User: The target is the DOMON domain-containing protein CBG21755 from Caenorhabditis briggsae, or possibly one domain of it.

Target sequence: ATCDFENEVASMSWMVKGDVLQINFEHKNLTENRWASIAFGNGPGMTNLESIIFSRDDNNVITTNTGFTPKKKKVVVDDVSYVTVRNVQLKGDLLRITVTRPLGPAGPRDFSLDQCVNWIVVPGGALSNGKFKKHHGQIYFVKDVCAAKCTAQRMMRVLSNRIH

Starting minibinder: MTLRYVAVIERISGKPPTPAELQALRKAANAQRPGARQATLMTPDGSIYRLRYRPATPEDVAEYEARRR

Structure prediction before any mutation:
Amino acid sequence: ATCDFENEVASMSWMVKGDVLQINFEHKNLTENRWASIAFGNGPGMTNLESIIFSRDDNNVITTNTGFTPKKKKVVVDDVSYVTVRNVQLKGDLLRITVTRPLGPAGPRDFSLDQCVNWIVVPGGALSNGKFKKHHGQIYFVKDVCAAKCTAQRMMRVLSNRIH
Amino acid sequence: MTLRYVAVIERISGKPPTPAELQALRKAANAQRPGARQATLMTPDGSIYRLRYRPATPEDVAEYEARRR
């Protein structure tokens, strides 16, 4: 099962412990006045996607929101975020952030990740006066992610590696 | 514009903000006002704060109007 993703713009990993999904997200170049997001759903395209949105303002305050894209290019930000930020680091332009949410239904749409859906990394767009301007450029799909299969036991198999 | 909500910033973890950090957090909160009513704000040192808004009380309105003079 796919439990991580990495390329030149971002890396992330996810793990389920009990009924809680933990997502470790790293953005390799989140500059001032920009946002980035992880989106979830099968589209089509960028429609009907649940999202977790990270933004960095010109005072280096990092803001985390949840939301939904009912139509292309338009994020509807939730009144109350349903993810929990567990840890954050910003070193230069490198953001590392850990969030948790229920694996099953959460938030105002009862969105569940106890299902297999595409995960989408949106590397970013401009942040202007608190508004998330539309992104430009490439987005990255991690197809058919079954997060429930990414348990501590499954990931611990890698740790059996031995010296020579 | 009439004061309808007051931003409340609560520290979840980390250190109390310095005066400069508090000003930065307040600027970030004001930028969120027409959108999310609750968000998580973080400073570069890794401190975590929760932003929420509550309805303004008459006392809040009076204080706000007095400060605008």
């Amino acid at each position: 099962a796919t439990c991580d993703f990495e390329n030149e713009v971002a890396s992330m990993s996810w793990m389920v412990k009990g009924d809680v999904l933990q997502i470790n997200f790293e953005h390799k170049n989140l500059t001032e006045n920009r946002w980035a997001s992880i989106a979830f759903g099968n589209g089509p395209g960028m429609t009907n996607l649940e999202s977790i949105i990270f933004s960095r303002d010109d005072n280096n305050v990092i803001t985390t929101n949840t939301g939904f894209t009912p139509k292309k290019k338009k994020v509807v930000v939730d009144d109350v975020s349903y993810v929990t930020v567990r840890n954050v680091q910003l070193k230069g332009d490198l953001l590392r952030i850990t969030v948790t949410r229920p694996l099953g239904p959460a938030g105002p749409r009862d969105f569940s990740l106890d299902q297999c859906v595409n995960w989408i990394v949106v590397p970013g767009g401009a942040l202007s006066n608190g508004k998330f301007k539309k992104h430009h450029g490439q987005i990255y799909f991690v197809k058919d992610v079954c997060a429930a299969k990414c348990t501590a036991q499954r990931m611990m198999r890698v740790l059996s590696n031995r010296i020579h | 514009m009439t004061l309808r909500y007051v931003a409340v910033i609560e520290r979840i973890s980390g250190k109390p903000p310095t005066p400069a950090e508090l000003q930065a957090l307040r600027k970030a909160a004001n930028a969120q006002r027409p959108g999310a009513r609750q968000a998580t704000l973080m400073t570069p040192d890794g401190s975590i704060y929760r932003l929420r808004y509550r309805p303004a009380t008459p006392e809040d309105v009076a204080e706000y109007e007095a400060r605008r003079r």

Where does the binder sit?

Reply: Its second strand pairs with the target's backbone at I62 and T64. Its first helix lies against target D58, N59 and V61, and a loop reaches target D79. All structures and binding changes here are computational predictions, not observations.

User: The first step is Y5D/A39R/T40D. What happens?

Reply: Binder Y5 has no lasting contact, A39 grazes target T63 to N65, and T40 pairs with T64 and rests on V85. The changes are predicted to be tolerated, scoring about level, so the start remains the current lead. R39 hydrogen-bonds to target N65 and the D78 and D79 backbones, and D40 to the V85 backbone, without evident net benefit.

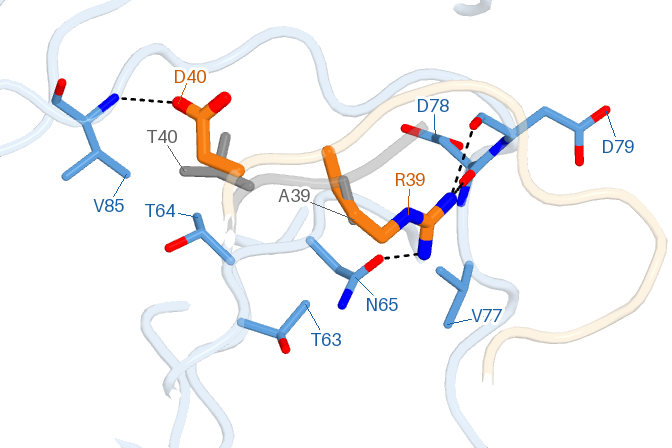
T40D and A39R near target T63, T64, N65, D79 and V85, with old side chains gray, new ones orange and target residues blue. Here and below, any dashes link polar atoms that lie close in one sampled model; a bond that most other predictions lack is treated as absent in the text.

User: What about Q38I/M42W/P44N?

Reply: Binder Q38 meets target D79 and V80, M42 nestles against I62, V85 and V88, and loop residue P44 touches N60. This probably scores below the current lead, which stays. W42 reaches target Q89 and L90 but leaves V85, so the bulky ring may fit that hydrophobic patch less well.

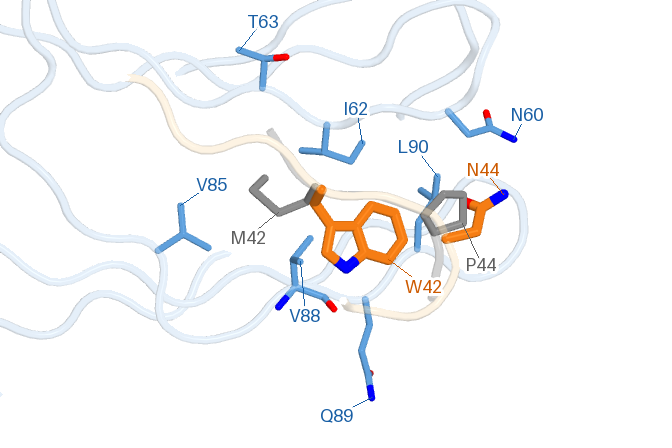
M42W and P44N with target N60, I62, V85, V88, Q89 and L90.

User: And A24M/A39Y/M42N?

Reply: Helix residue A24 touches target N59, A39 skims T63 to N65, and M42 covers the hydrophobic patch. The step is predicted to be very damaging, with no reliable placement of the binder. Polar asparagine plausibly suits the patch poorly, though its effect is not isolated.

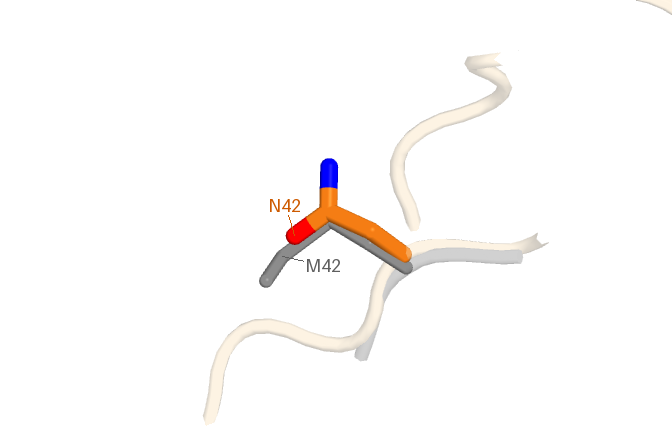
M42N, with no target residue near enough to draw.

User: How does Q32A/P44A/I48E fare?

Reply: Binder Q32 brushes target T63 and N65, P44 meets N60, and I48, on the third strand, rests on V85. The modelled interaction gets much weaker, and its geometry is uncertain. A charge beside the target's valines may be costly.

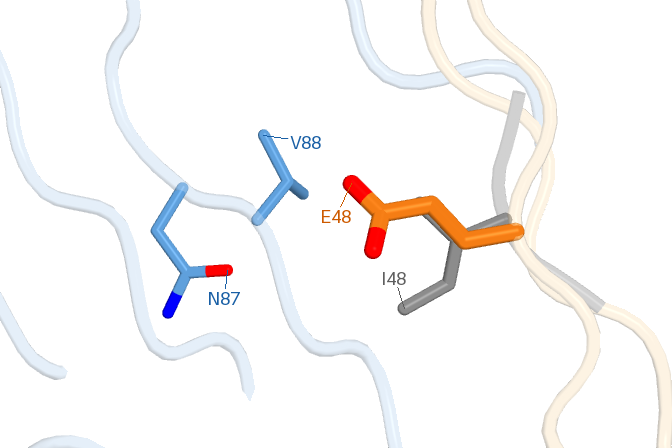
I48E with target N87 and V88.

User: What does L22R/A36P/T40D do?

Reply: Helix residue L22 makes no stable contact, loop residue A36 grazes target N65 and V77 to D79, and T40 meets T64 and V85. This is predicted to be advantageous and becomes the current lead. D40 adds a hydrogen bond to the target's V85 backbone, and binder Q38 pairs with target S81, while binder L41 leaves V61. Proline may steady the loop, but no single change can take credit.

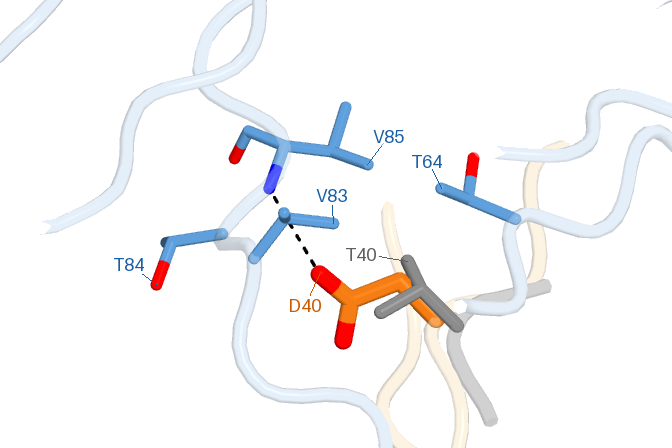
T40D with target T64, V83, T84 and V85.

User: What about K27Q/D40W/G46Y?

Reply: Here binder K27 and G46 only skim target N59 and V88, respectively, while D40 bonds to T64 and V85. The result scores far below the current lead and has no dependable pose. Tryptophan might crowd the paired strands.

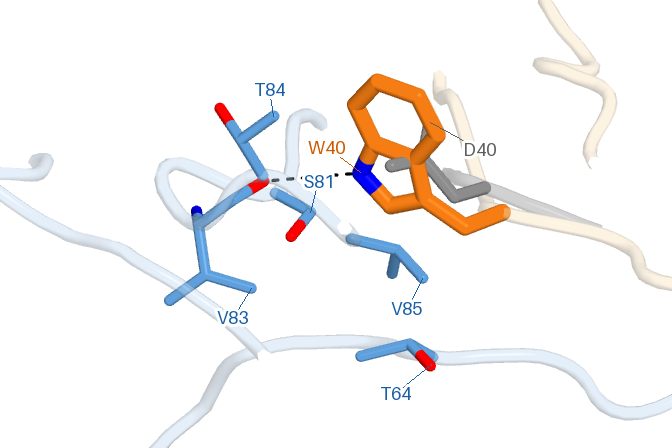
D40W with target T64, S81 and V83 to V85.

User: And A31Q/Q38H/M42I?

Reply: Loop residue A31 brushes target N129 and G130, Q38 pairs with D79 and S81, and M42 covers the hydrophobic patch. These changes are expected to hurt greatly. Branched isoleucine may not reproduce methionine's flexible reach, but the placement is too uncertain to tell.

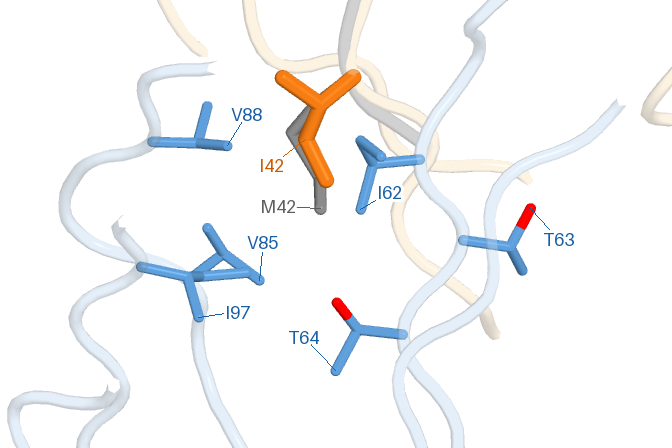
M42I with target I62, V85, V88 and I97.

User: How about I12L/A39R/Y53R?

Reply: Strand residues I12 and Y53 lack persistent contacts, and A39 grazes target T63 to N65 and S81. The modelled interaction gets stronger, making this the current lead. R39 lies against target T63, binder Q32 trades its hydrogen bond to N65 for one to G130, and binder P36 settles on D79. Arginine's reach may help, though L12 and R53 could contribute without touching the target.

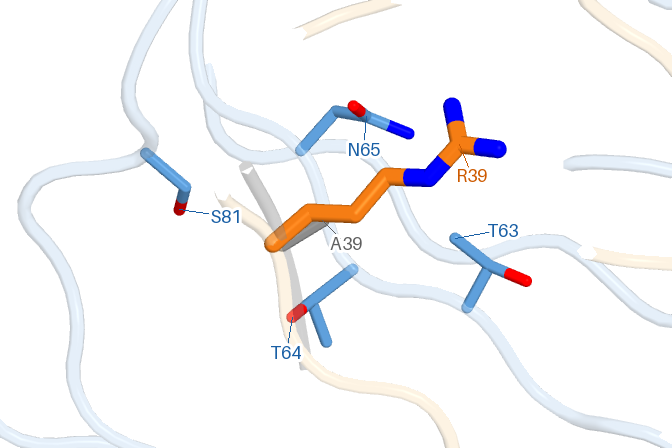
A39R with target T63, T64, N65 and S81.

User: What happens with R39A/D40V/L41I?

Reply: Along the binder's second strand, R39 touches target T63, D40 bonds to T64 and V85, and L41 rests on V61 and T63. The step is predicted to be highly damaging, leaving no trustworthy arrangement. Losing arginine's reach and aspartate's polarity may undermine the strand's fit.

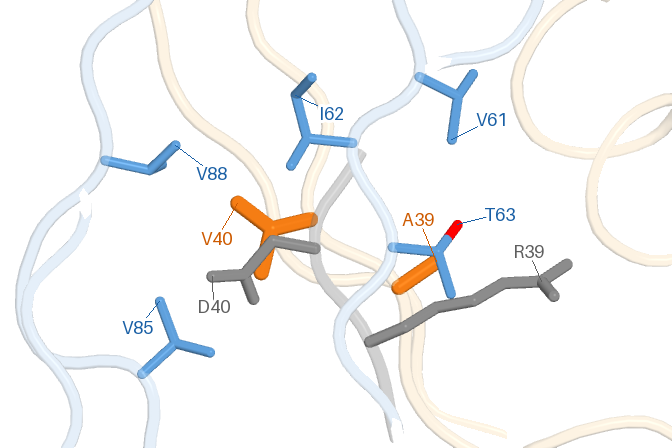
D40V and R39A with target V61, I62, T63, V85 and V88.

User: And P36D/I48E?

Reply: Binder P36 leans on target D79, and I48 on V85. This scores far below the current lead. The binder adopts a different pose, where neither new residue holds a contact. Aspartate may repel target D79, and glutamate may again suit the hydrophobic patch poorly.

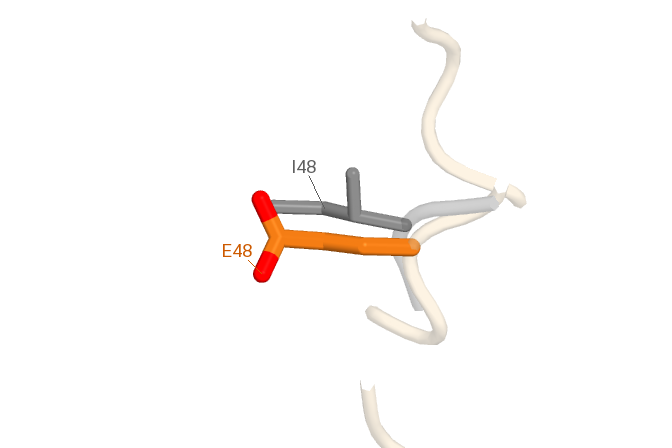
I48E, with no target residue within drawing range.

User: What does Y5D/Q23R do?

Reply: Neither Y5, on the binder's first strand, nor Q23, on its first helix, steadily touches the target. The pair is expected to help and joins the current lead. The new residues make no lasting contacts either, so contacts do not explain the gain. All the changes from the level first step are now included, suggesting that context matters.

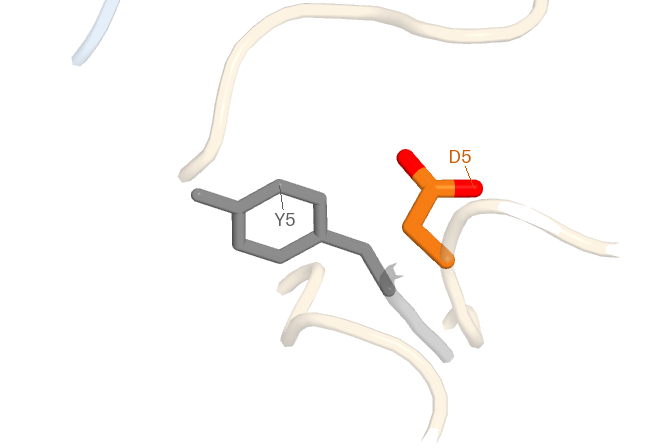
Y5D, with no target residue close enough to show.

User: How does K27N/Q38D/P44H fare?

Reply: Binder K27 forms a salt bridge with target D58, Q38 pairs with D79 and S81, and P44 touches N60 and L90. The modelled interaction gets far weaker, with no well-defined pose. Removing a positive charge and adding a negative one near target aspartates may be responsible.

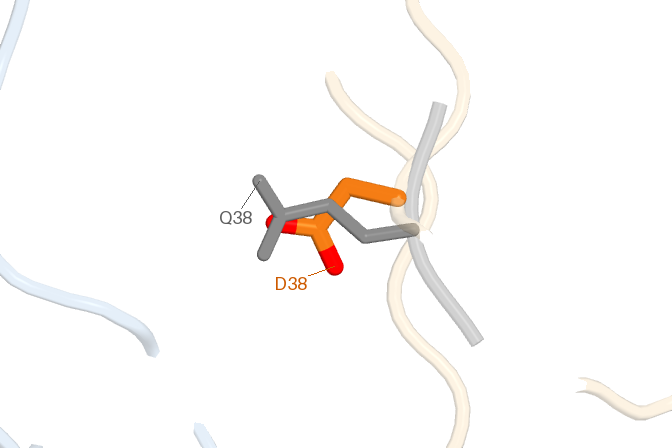
Q38D, with no target residue near enough to appear.

User: What about A31L/D40V?

Reply: Binder A31 skims target N129 and G130, while D40 pairs with T64 and touches V85. This is expected to hurt badly, and the binder cannot be placed reliably. Valine at 40 again accompanies a loss, hinting that a small polar residue fits better, though L31 could also matter.

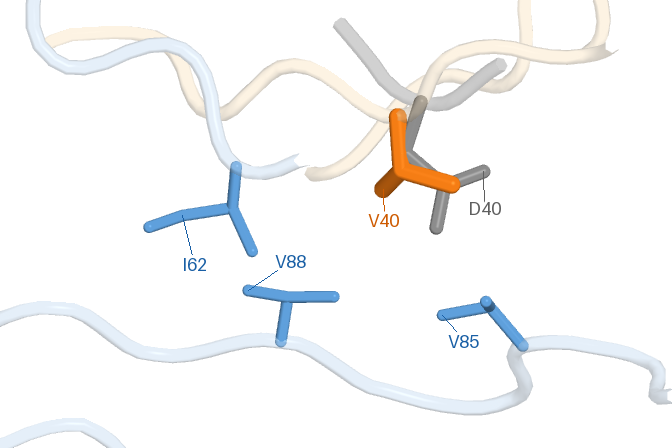
D40V with target I62, V85 and V88.

User: And K27S/R37Y/R39L?

Reply: Binder K27 and R37 form salt bridges with target D58 and D79, respectively, and R39 meets T63 and hydrogen-bonds to N65. The variant scores far below the current lead. S27 only brushes target N59, while Y37 touches D79 and L39 touches T63 without hydrogen bonds. Losing both salt bridges is a likely cause.

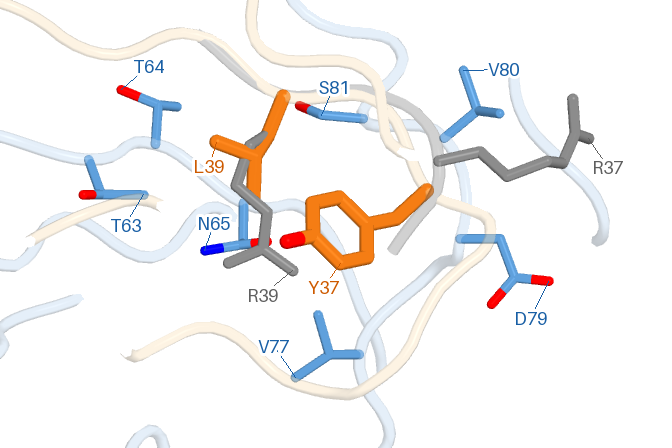
R39L and R37Y with target T63, N65, D79 and V80.

User: What happens with A28I/P36Y/T43N?

Reply: Helix residue A28 sits against target V61, P36 meets D79, and strand residue T43 grazes N60. The combination is predicted to be severely damaging and yields no convincing pose. Larger side chains at 28 and 36 may lack room.

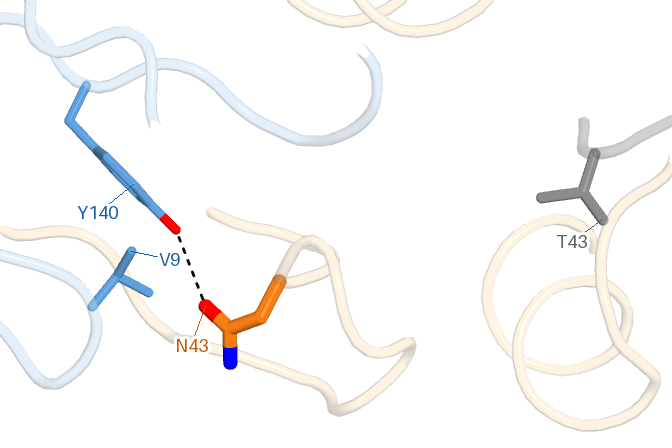
T43N with target V9 and Y140.

User: How about K27T/M42Y/I48F?

Reply: Binder K27 bridges to target D58, M42 covers the hydrophobic patch, and I48 touches V85. The modelled interaction gets much weaker. T27 loses the salt bridge, Y42 retains most of methionine's contacts, and F48 shifts to target R86, N87 and V88. Binder Q38, R39 and D40 also lose contacts, suggesting that the rings disturb the strand's seating.

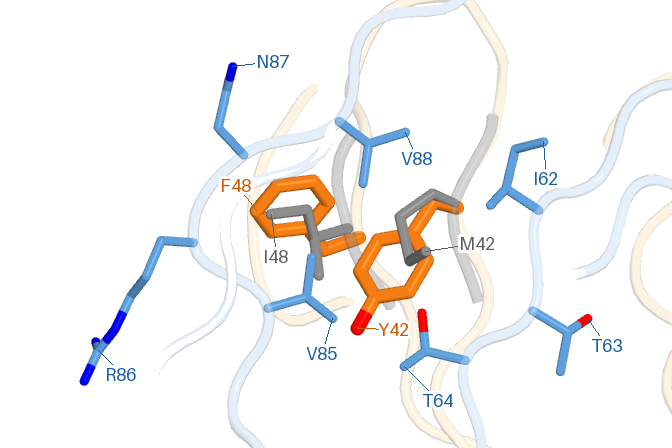
M42Y and I48F with target I62 and V85 to V88.

User: What does A24R/R37W/M42S do?

Reply: Binder A24 touches target N59, R37 bonds to D79, and M42 contacts I62, T63, V85 and V88. These changes are expected to hurt substantially. R24 still meets target N59, but W37 touches D79 without the salt bridge or hydrogen bonds. S42 keeps its backbone pairing yet packs only against target V88. Lost charge pairing and hydrophobic cover probably both contribute.

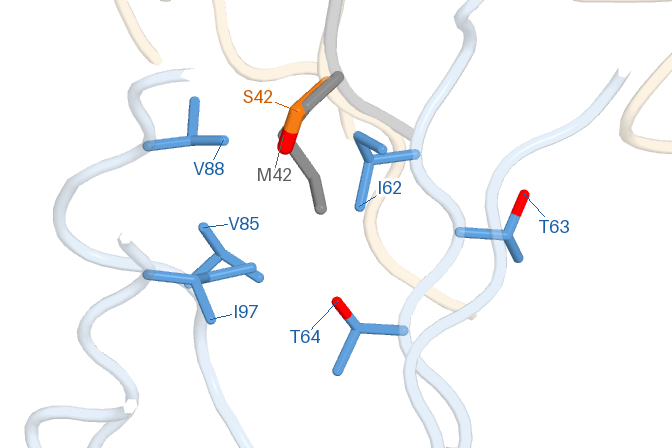
M42S with target I62, T63, V85 and V88.

User: And R37Y/P44D?

Reply: Binder R37 engages target D79 and V80, while P44 rests on N60 and L90. This scores far below the current lead, with the placement unresolved. Tyrosine cannot form the salt bridge, and aspartate may be a poor neighbour for target L90.

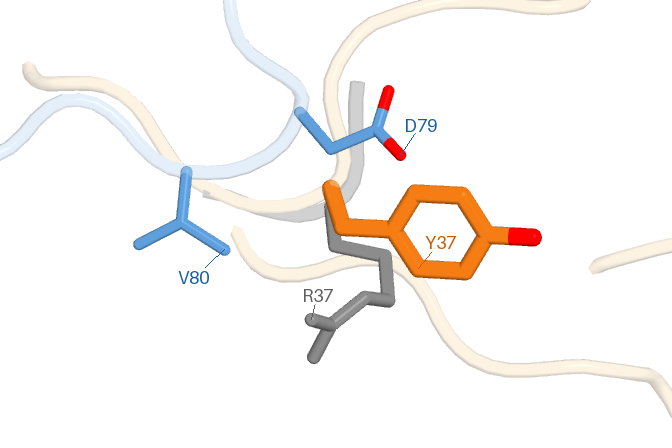
R37Y with target D79 and V80.

User: How does A24L/K27N/G46K fare?

Reply: Binder A24 meets target N59, K27 bridges to D58, and G46 skims V88. The step is predicted to be strongly damaging, and no reliable pose emerges. Losing the charge at 27 may contribute, although that position never changes alone.

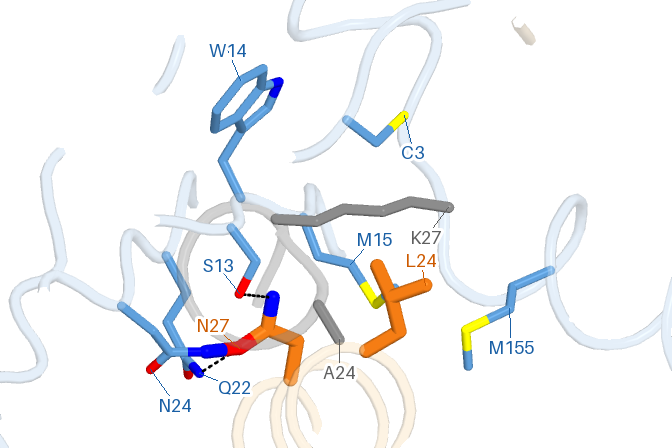
K27N and A24L with target S13, W14, M15, Q22 and N24.

User: Which design is best overall?

Reply: The current lead, carrying Y5D/I12L/L22R/Q23R/A36P/A39R/T40D/Y53R, scores far above the start and has a confidently predicted interface.

Its sequence: MTLRDVAVIERLSGKPPTPAERRALRKAANAQRPGPRQRDLMTPDGSIYRLRRRPATPEDVAEYEARRR

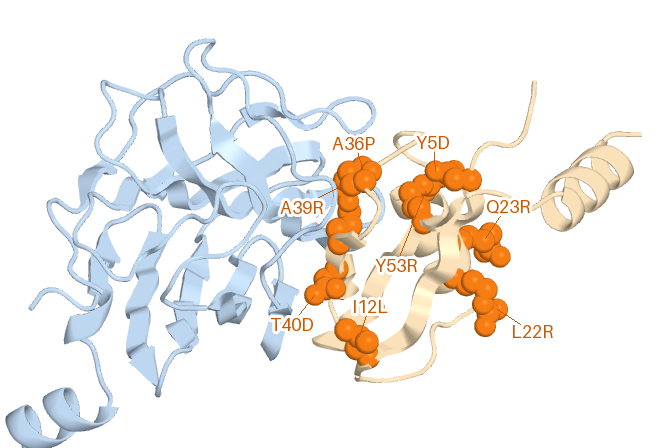
The final complex, with the target pale blue, the binder pale orange and side chains that differ from the start as orange spheres.

User: What does this target want from a binder?

Reply: The predictions favor a binder backbone that pairs with target I62, T64, D79 and S81 through positions 37, 38, 40 and 42. Since changes always come in groups, side-chain preferences are inferences.

For the target's hydrophobic patch at I62, V85 and V88, they favor flexible methionine at binder position 42 and aliphatic isoleucine at 48. Binder L25, small A28 and L41 cover target V61. Positive K27 and R37 complement target D58 and D79. The favored strand has glutamine at 38, a long arginine at 39 reaching target T63 and N65, and small, polar aspartate at 40, flanked by prolines at 36 and 44.

The predictions argue against removing either salt bridge, placing acids at binder positions 36, 38, 44 or 48, or making 40 hydrophobic. They also disfavor replacing M42 with a small polar, branched or aromatic residue.